**Talking through an interface: a nanobody on steroid delta-isomerase**

Let's begin with an arginine. It sits on a helix of our target, steroid delta-isomerase from Rhodococcus, and it offers two things at once: a positive charge, and a long side chain that greasy residues can lie against. The binder is a nanobody, which reaches the target with three loops, CDR1, CDR2 and CDR3.

Target sequence: MASPEEMRAVVERYLSLLEKGTGADIAALYAEDGRAEDPVGSPPKVGRAALEEFYNRAASMDNSTELLVLRIAGNEAAAHFSVVSKAGDTTYRSAPIDTFRFNDAGEIVELRAYWAPSDMTVS
Starting nanobody: QVQLQESGGGLVQAGGSLRLSCAASGRTKGILVMGWFRQAPGKEREFVAAIKRLDGRTYDADSVKGRFAISRDNAKNTVYLQMNSLKPEDTAVYYCAASRRNRPFRSESEVDYWGQGTQVTVSS

Computed backbone of the complex, before any changes:
Amino acid sequence: MASPEEMRAVVERYLSLLEKGTGADIAALYAEDGRAEDPVGSPPKVGRAALEEFYNRAASMDNSTELLVLRIAGNEAAAHFSVVSKAGDTTYRSAPIDTFRFNDAGEIVELRAYWAPSDMTVS
Amino acid sequence: QVQLQESGGGLVQAGGSLRLSCAASGRTKGILVMGWFRQAPGKEREFVAAIKRLDGRTYDADSVKGRFAISRDNAKNTVYLQMNSLKPEDTAVYYCAASRRNRPFRSESEVDYWGQGTQVTVSS
Repeated sequence: MASPEEMRAVVERYLSLLEKGTGADIAALYAEDGRAEDPVGSPPKVGRAALEEFYNRAASMDNSTELLVLRIAGNEAAAHFSVVSKAGDTTYRSAPIDTFRFNDAGEIVELRAYWAPSDMTVS
Repeated sequence: QVQLQESGGGLVQAGGSLRLSCAASGRTKGILVMGWFRQAPGKEREFVAAIKRLDGRTYDADSVKGRFAISRDNAKNTVYLQMNSLKPEDTAVYYCAASRRNRPFRSESEVDYWGQGTQVTVSS
């Protein structure tokens, strides 16, 4: 089972990579058949190719992230964090809650992101 | 595109010590495991040691346990292999290896980047 220390390190690296990484870097945190449902209720992105494509789009923005709350239990983590994304003159602000489930090697096997368009502010 | 550069190889007498270094350059942010394989003359390349970037956990092959120690300097993107109590059987080309996956390699097929290799020769 992954240690709480490793799970925390992976969550922190995930947020750091959203700021200054590539989609490939983010996808590499996942197991080969790992999945992301972001937001919950949307079609999941499954496997490293789909995850890389999804995260390349996210990483193309000028993102700033801050971890607000992190809780770890069993082989899972729940994180509340802020994201400020800039595209041109537009600023997007959100504070999703993500859950992460890990395998014994410390890879993300499933990520679920809780947010809706009404949670995002645009200025 | 990651480049791995080994150094520290050479000739040493049995019972001696040697320290190998491997510096990673290029797009290194995605590297999550670094380590060492070796290939003796006439043998297949075999795992020696690995270290995970995120938590520093180390893994050693049974043949080197207690004699070799892997360590890291994340700020320099560098790993080290301290080799003590060297035996003639440790003579090999030592290759730095790196992986983008957050788990230690078990075989060559799990390695994403290789160094050029550095010769270690242990004389009797």

Residues are counted straight along each chain, not by an antibody scheme. Our arginine is the target's Arg13. In the starting model the binder's Leu32 and Leu54 lie against it, and the backbone of the binder's Lys29 hydrogen-bonds to it. Around it the target shows acids, Glu6, Asp25 and Glu107, and a second arginine, Arg48. Structures and effects alike are computed, each effect by comparing how the modelled interfaces rate; nothing here was measured. Each variant is built on the incumbent, the best design so far.

1. The first variant is Lys52Ala/Arg100Lys/Arg101Pro. In the starting design, Lys52 in CDR2 forms a salt bridge with target Glu6 and hydrogen-bonds to the backbone of Ala105. In CDR3, Arg100 pairs with Asp25, while Arg101 lies along Arg48 despite the matching charge. Checked in silico, the triple edit looks like a binder downgrade, so the starting design remains the incumbent. The variant's own pose is too uncertain to read new contacts from. Alanine has no charge to offer Glu6, which may contribute, but three edits moved together.

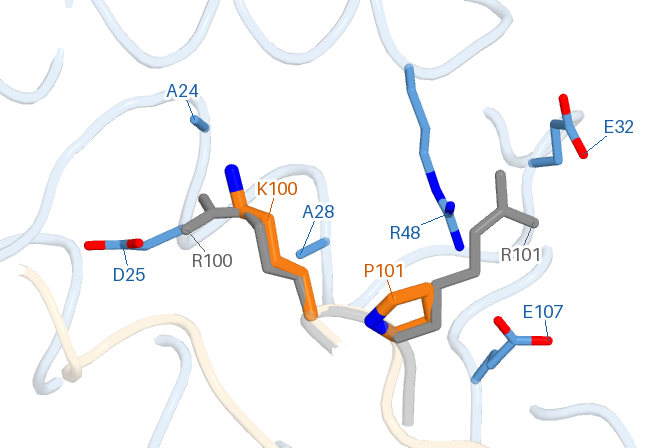
Close-up of Arg101Pro and Arg100Lys laid onto the earlier design's pose, near target Asp25, Arg48 and Glu107, with old side chains gray, new ones orange and target residues blue. These views use one predicted model apiece and draw its polar contacts as dashes; the text counts only contacts that most of the models share.

2. Next, Gly30Thr/Lys52Asn/Asp55Arg. Gly30 in CDR1 only grazes Arg13 and Asp25. Lys52 holds Glu6 as before, and Asp55 in CDR2 rests against that same Glu6, acid beside acid. The predicted effect on affinity is detrimental, and the incumbent stands. You might have expected an arginine at 55 to please Glu6, but the model doesn't settle on a placement that would show it. Losing the lysine's charge at 52 is one possible cost, not separable from the other two edits.

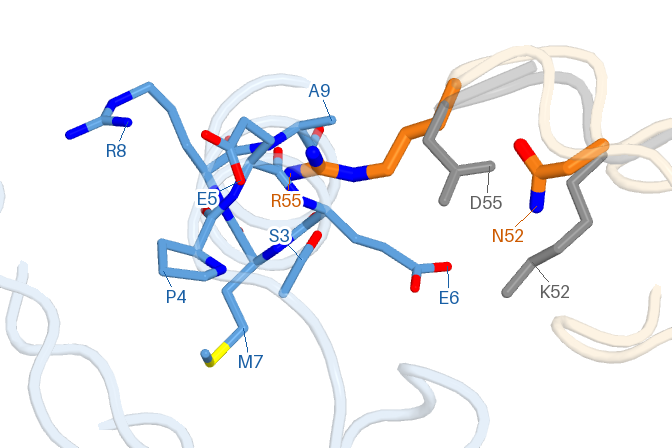
Close-up of Asp55Arg and Lys52Asn laid onto the earlier design's pose, with target Glu6 and its neighbours.

3. Now a single edit, Asn102Leu, in the middle of CDR3. The asparagine hydrogen-bonds to Glu6 and to the backbone of Gly106, so a polar residue with two polar partners is traded for a greasy one. With Asn102Leu in place, predicted binding rises by a large margin, and this variant becomes the incumbent. Leu102 now nestles against Val10, Leu29 and Glu107. The likely reason is that a nonpolar side chain suits the nonpolar pair, Val10 and Leu29, better than asparagine did.

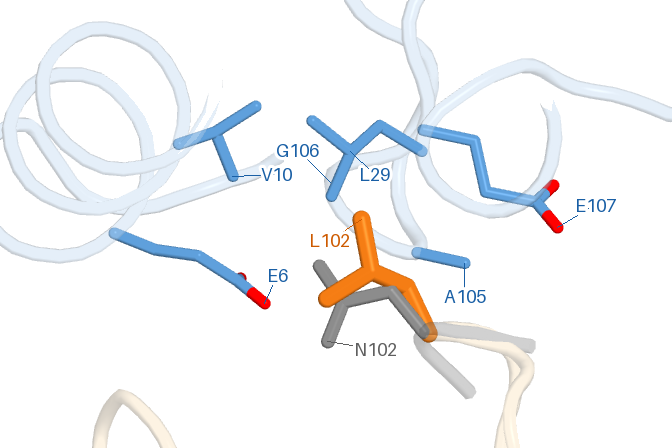
Close-up of Asn102Leu, with target Val10, Leu29 and Glu107 among the residues drawn.

4. Arg106Lys is another single edit in CDR3, one positive charge for another. The arginine has no steady contact with the target. In silico, this looks like a wash, and the incumbent is kept. The lysine has no steady contact either, which fits a position where the target hardly notices the side chain.

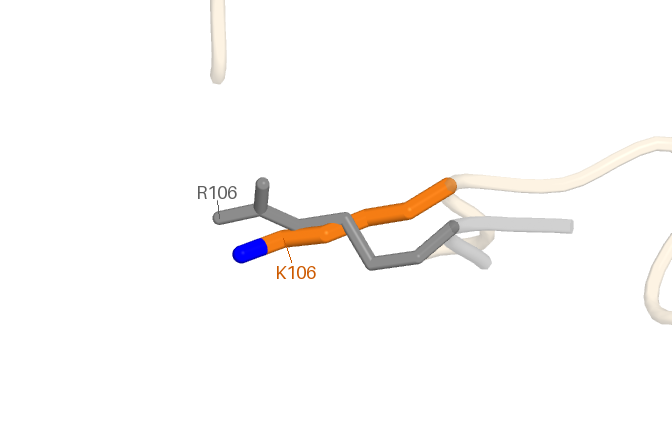
Close-up of Arg106Lys, with no target residue close enough to be drawn.

5. Leu32Tyr/Lys52Asn/Arg101Tyr touches all three loops. Leu32 lies against Arg13, Lys52 bridges to Glu6, and Arg101 lies along Arg48. The expected effect on affinity is strongly detrimental, and the incumbent carries on. No reliable pose comes back, so the new tyrosines can't be assigned contacts. Asparagine can't replace the lysine's charge opposite Glu6, which may be part of the loss.

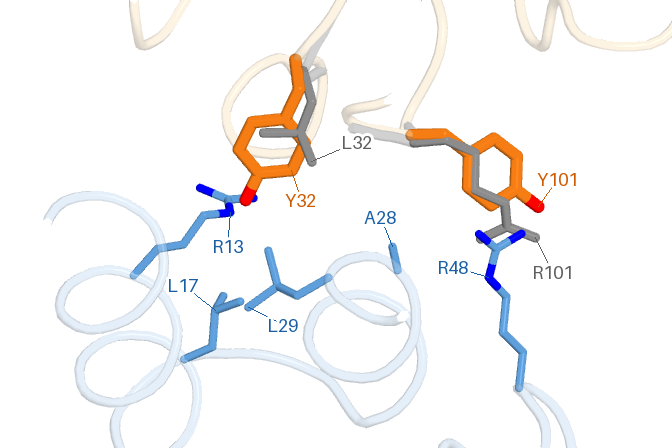
Close-up of Leu32Tyr and Arg101Tyr laid onto the earlier design's pose, with target Arg13, Leu29 and Arg48 among the residues drawn.

6. Gly30Glu/Asp55Leu/Leu102Asn puts asparagine back at 102. Gly30 grazes Arg13 and Asp25, Asp55 sits against Glu6, and Leu102 fills in against Val10, Leu29 and Glu107. With these edits in place, predicted binding falls a long way, and the incumbent is unchanged. The new contacts are unresolved. Giving up the greasy contact at 102 plausibly hurts, in line with the third variant, though the other two edits may share the blame.

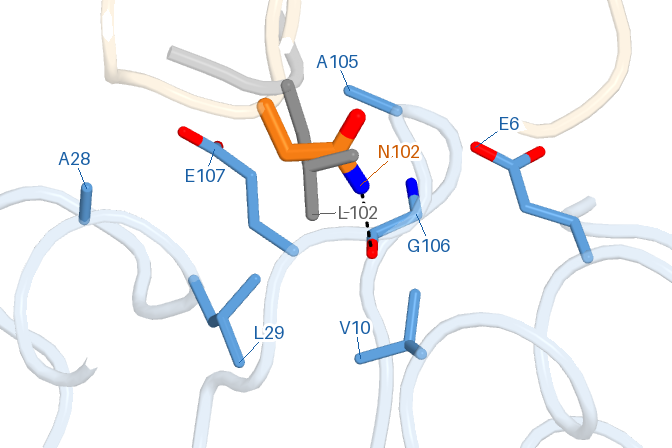
Close-up of Leu102Asn, with target Glu6, Val10, Leu29 and Glu107 among the residues drawn.

7. Arg101Ser comes alone. The arginine lies along target Arg48, two positive charges side by side, so would you remove it? Checked in silico, the edit looks like a binder downgrade, and Arg101 stays. Serine merely brushes Glu107. It is probably too short to keep the arginine's contact with Arg48.

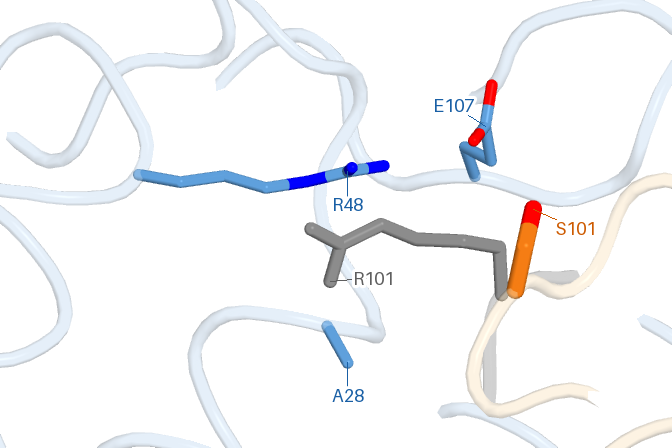
Close-up of Arg101Ser, with target Ala28, Arg48 and Glu107.

8. Arg53Ala/Asp55Ser/Arg101Gly trims three side chains. Arg53 in CDR2 sits near Arg13, like charge to like; Asp55 rests on Glu6; Arg101 lies along Arg48. The predicted effect on affinity is heavily detrimental, and the incumbent holds. Ala53 and Ser55 find no steady partner, Gly101 just grazes Ala28, and Leu32 loses its contact with Arg13 as well. Small side chains leave less surface in contact, a likely factor across the set.

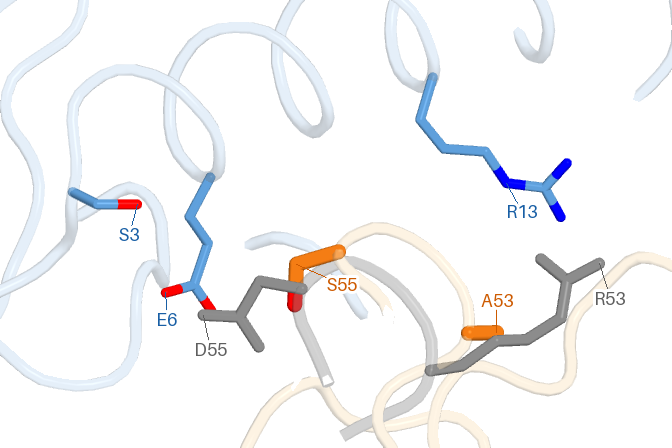
Close-up of Asp55Ser and Arg53Ala, with target Ser3, Glu6 and Arg13.

9. Asp55Asn isolates position 55. The aspartate sits against Glu6, and the edit removes its charge at almost no change in size. With Asp55Asn in place, predicted binding falls sharply, and the aspartate is retained. The asparagine's placement is uncertain, and the contacts don't explain the drop: on charge alone, one would have guessed the opposite.

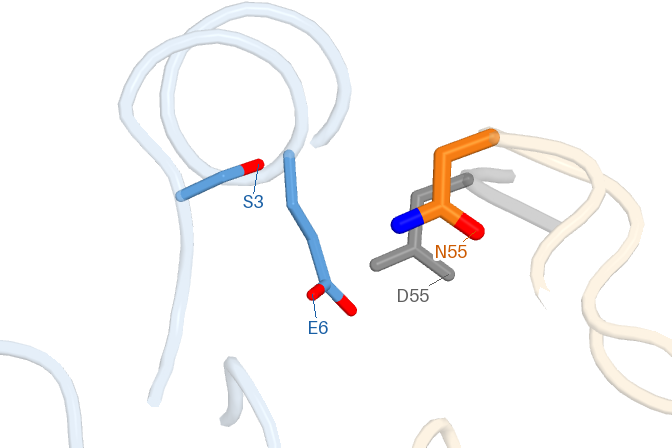
Close-up of Asp55Asn, with target Ser3 and Glu6.

10. Gly30Lys/Leu54Ile/Arg101Tyr follows. Gly30 grazes Arg13 and Asp25, Leu54 in CDR2 covers Ala9, Val10 and Arg13, and Arg101 lies along Arg48. In silico this looks like a severe downgrade, and the incumbent remains. With no dependable pose, the cause can't be pinned to one edit. A lysine at 30 would bring positive charge near Arg13, but also near Asp25, so charge gives no clear verdict.

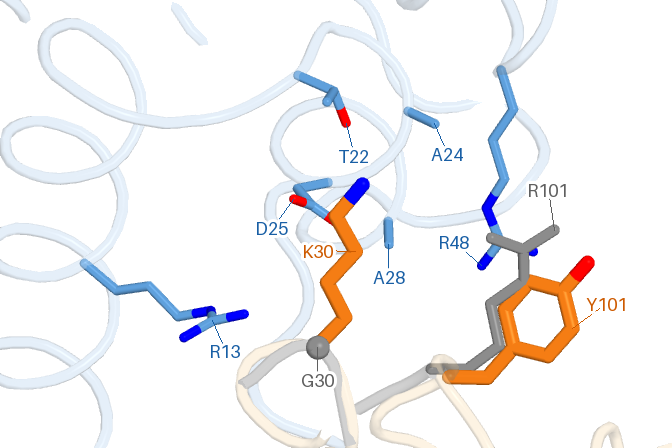
Close-up of Arg101Tyr and Gly30Lys laid onto the earlier design's pose, with target Arg13, Asp25 and Arg48 among the residues drawn.

11. Arg57Trp/Leu102Ile/Arg103Tyr spans CDR2 and CDR3. Arg57 skims Met1, Ser3, Glu6 and Asp104. Leu102 sits against Val10, Leu29 and Glu107, and Arg103 pairs with Glu107 while touching Ala105. The expected effect on affinity is detrimental, and large; nothing is carried forward. The new pose is unclear. Tyrosine lacks the positive charge that Arg103 offers Glu107, a plausible part of the cost.

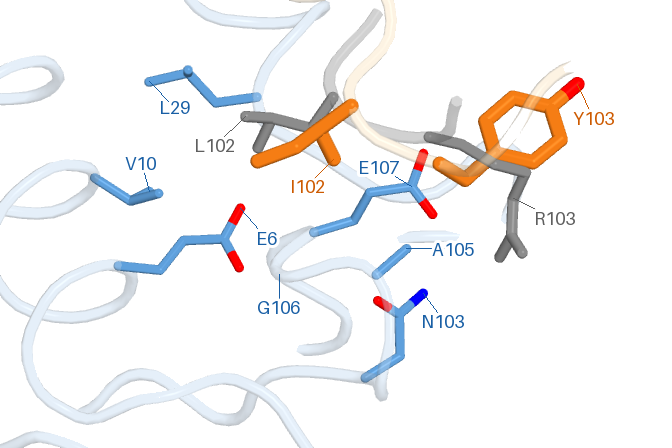
Close-up of Leu102Ile and Arg103Tyr laid onto the earlier design's pose, with target Val10, Leu29 and Glu107 among the residues drawn.

12. Arg101Trp tests a big aromatic alone, where the arginine lies along Arg48. With the edit in place, predicted binding falls far below the incumbent, which keeps its arginine. The tryptophan's position isn't settled. Since serine also lost here, size by itself doesn't seem to be what the position needs.

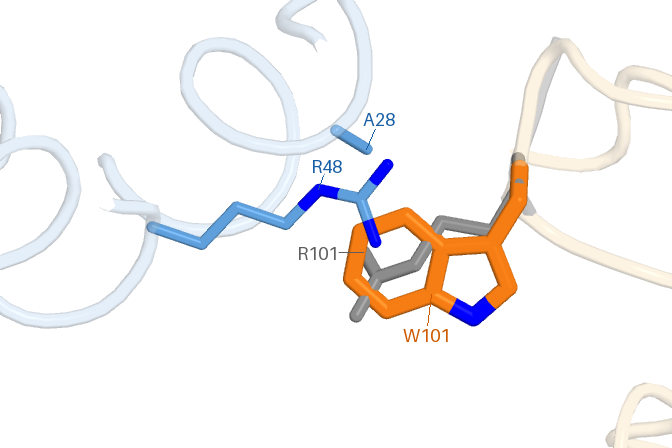
Close-up of Arg101Trp laid onto the earlier design's pose, with target Ala28 and Arg48.

13. Arg57Glu/Arg101Gln/Arg103Leu removes three positive charges. Arg57 skims Glu6 and Asp104 among others, Arg101 lies along Arg48, and Arg103 pairs with Glu107. Checked in silico, it looks like a major downgrade, and all three arginines stay. The model offers no firm new contacts. Leucine can't pair with Glu107, and a glutamate at 57 would add negative charge near acids, so lost charge matching is a reasonable suspect.

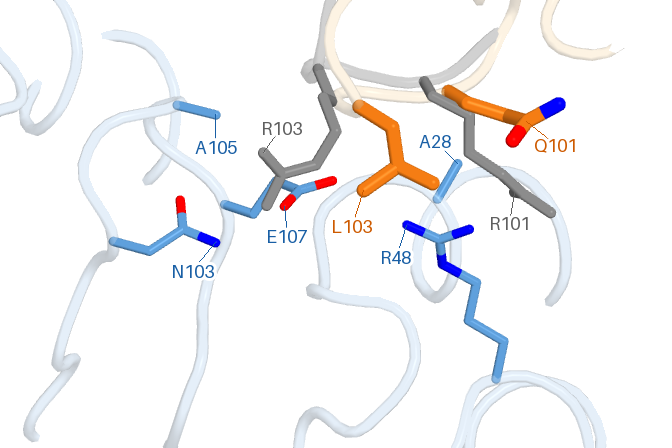
Close-up of Arg103Leu and Arg101Gln laid onto the earlier design's pose, with target Arg48, Ala105 and Glu107 among the residues drawn.

14. Lys29Asp/Arg53Tyr/Arg100Asn turns to CDR1 again. Lys29 hydrogen-bonds through its backbone to Arg13 and through its side chain to the backbone of Lys20. Arg53 sits near Arg13, and Arg100, in the incumbent's model, only brushes Ala28. The predicted effect on affinity is detrimental, and the incumbent persists. Asp29 keeps the backbone bond to Arg13 but not the Lys20 contact, perhaps because its side chain is shorter. Tyr53 has no steady contact, and Asn100 still only brushes Ala28.

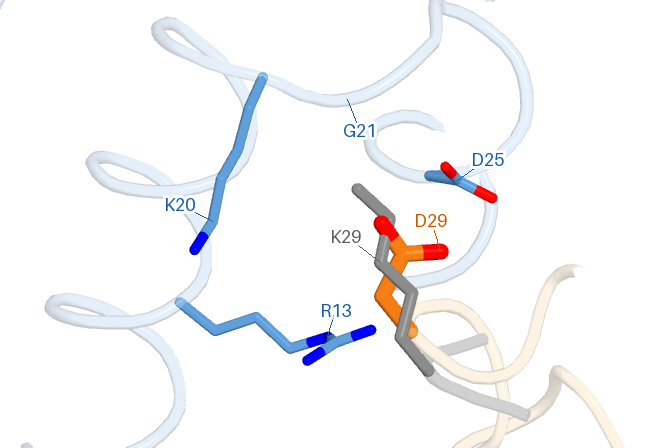
Close-up of Lys29Asp, with target Arg13, Lys20 and Asp25 among the residues drawn.

15. Lys52Asn/Arg57Lys/Leu102Ile revisits familiar ground. Lys52 bridges to Glu6 and bonds to the backbone of Ala105, Arg57 skims its acidic neighbours, and Leu102 sits against Val10 and Leu29. With these in place, predicted binding drops steeply, and the incumbent survives. The pose is again unreliable. The missing charge opposite Glu6 is a likely contributor; whether isoleucine hurts can't be told.

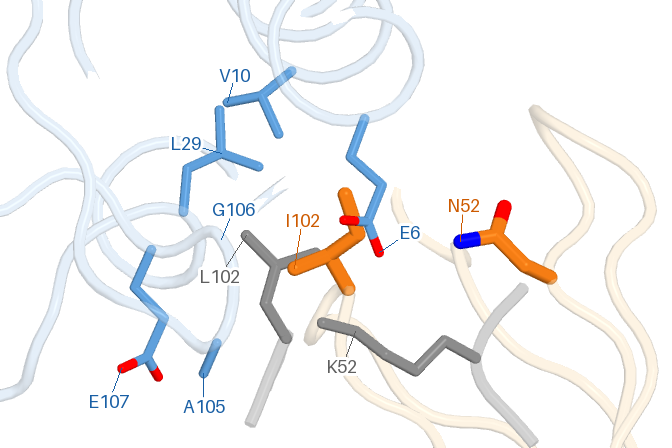
Close-up of Leu102Ile and Lys52Asn, with target Glu6, Val10 and Leu29 among the residues drawn.

16. Lys29Glu/Asp55Thr/Ser107Asn tries another acid at 29. Lys29 holds Arg13 through its backbone and reaches Lys20, Asp55 sits against Glu6, and Ser107 in CDR3 has no steady contact. In silico this looks like a binder upgrade, and the variant becomes the incumbent. Glu29 keeps the backbone bond and adds a salt bridge to Arg13, opposite charges that plausibly help. Thr55 still rests on Glu6, and Asn107 stays idle. Elsewhere Arg101 gains a salt bridge with Glu32, while Leu32 lets go of Arg13. The gain belongs to the set.

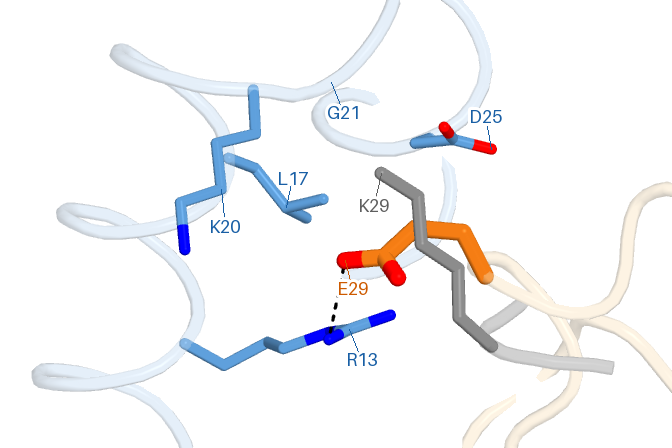
Close-up of Lys29Glu, with target Arg13, Lys20 and Asp25 among the residues drawn.

17. Last, Gly30Ser/Arg53Trp/Arg57Ser. In the new incumbent, Gly30 grazes Arg13 and Asp25, while Arg53 and Arg57 have no steady contact. The expected effect on affinity is beneficial, and this variant takes over as incumbent. The contacts don't explain it: Ser30 just grazes Asp25, Trp53 and Ser57 touch nothing steadily, and the salt bridges from Glu29 to Arg13 and from Arg101 to Glu32 disappear.

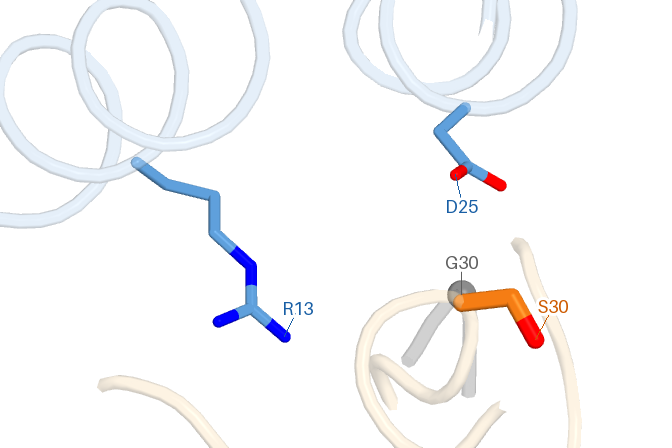
Close-up of Gly30Ser, with target Arg13 and Asp25.

That last variant is the overall best, predicted to be far better than the start, with moderate confidence in its modelled interface.

Final nanobody: QVQLQESGGGLVQAGGSLRLSCAASGRTESILVMGWFRQAPGKEREFVAAIKWLTGSTYDADSVKGRFAISRDNAKNTVYLQMNSLKPEDTAVYYCAASRRLRPFRNESEVDYWGQGTQVTVSS

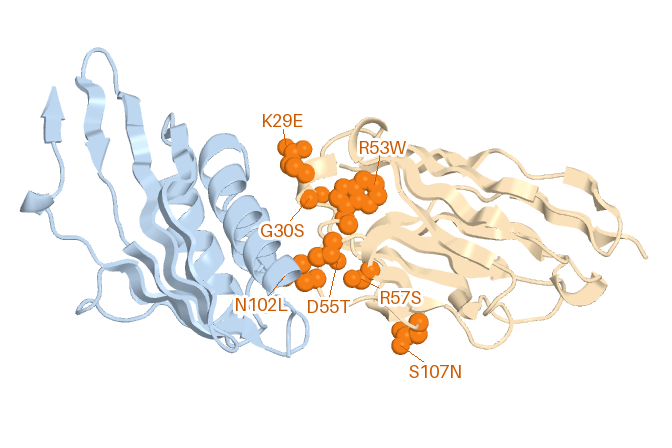
The whole final complex, target pale blue and binder pale orange, with side chains that differ from the start as orange spheres.

So what does this target want? The predictions favor a greasy center with charges matched around it. The clearest lesson is leucine at binder position 102, against Val10 and Leu29; asparagine is worse there, and isoleucine was never tested alone. Leu54 supports the same patch. Around it, keep positive charge at 52 for Glu6 and at 103 for Asp104 and Glu107: every variant that removed either is predicted to be worse, though always alongside other edits.

Keep arginine at 101 too. Serine and tryptophan each lost there alone, even though the arginine lies beside Arg48. At 55, avoid asparagine; threonine is acceptable in the company it kept, and charge alone doesn't explain the difference. At 29, glutamate appeared in a winning set and aspartate in a losing one, so the longer acid is the better bet near Arg13, but its salt bridge is absent from the final model. Serine at 30 and 57 and tryptophan at 53 are favored only as a group. Position 106 tolerates lysine for arginine. Above all, don't judge an edit by charge on paper alone: several that looked sensible here are predicted to weaken binding.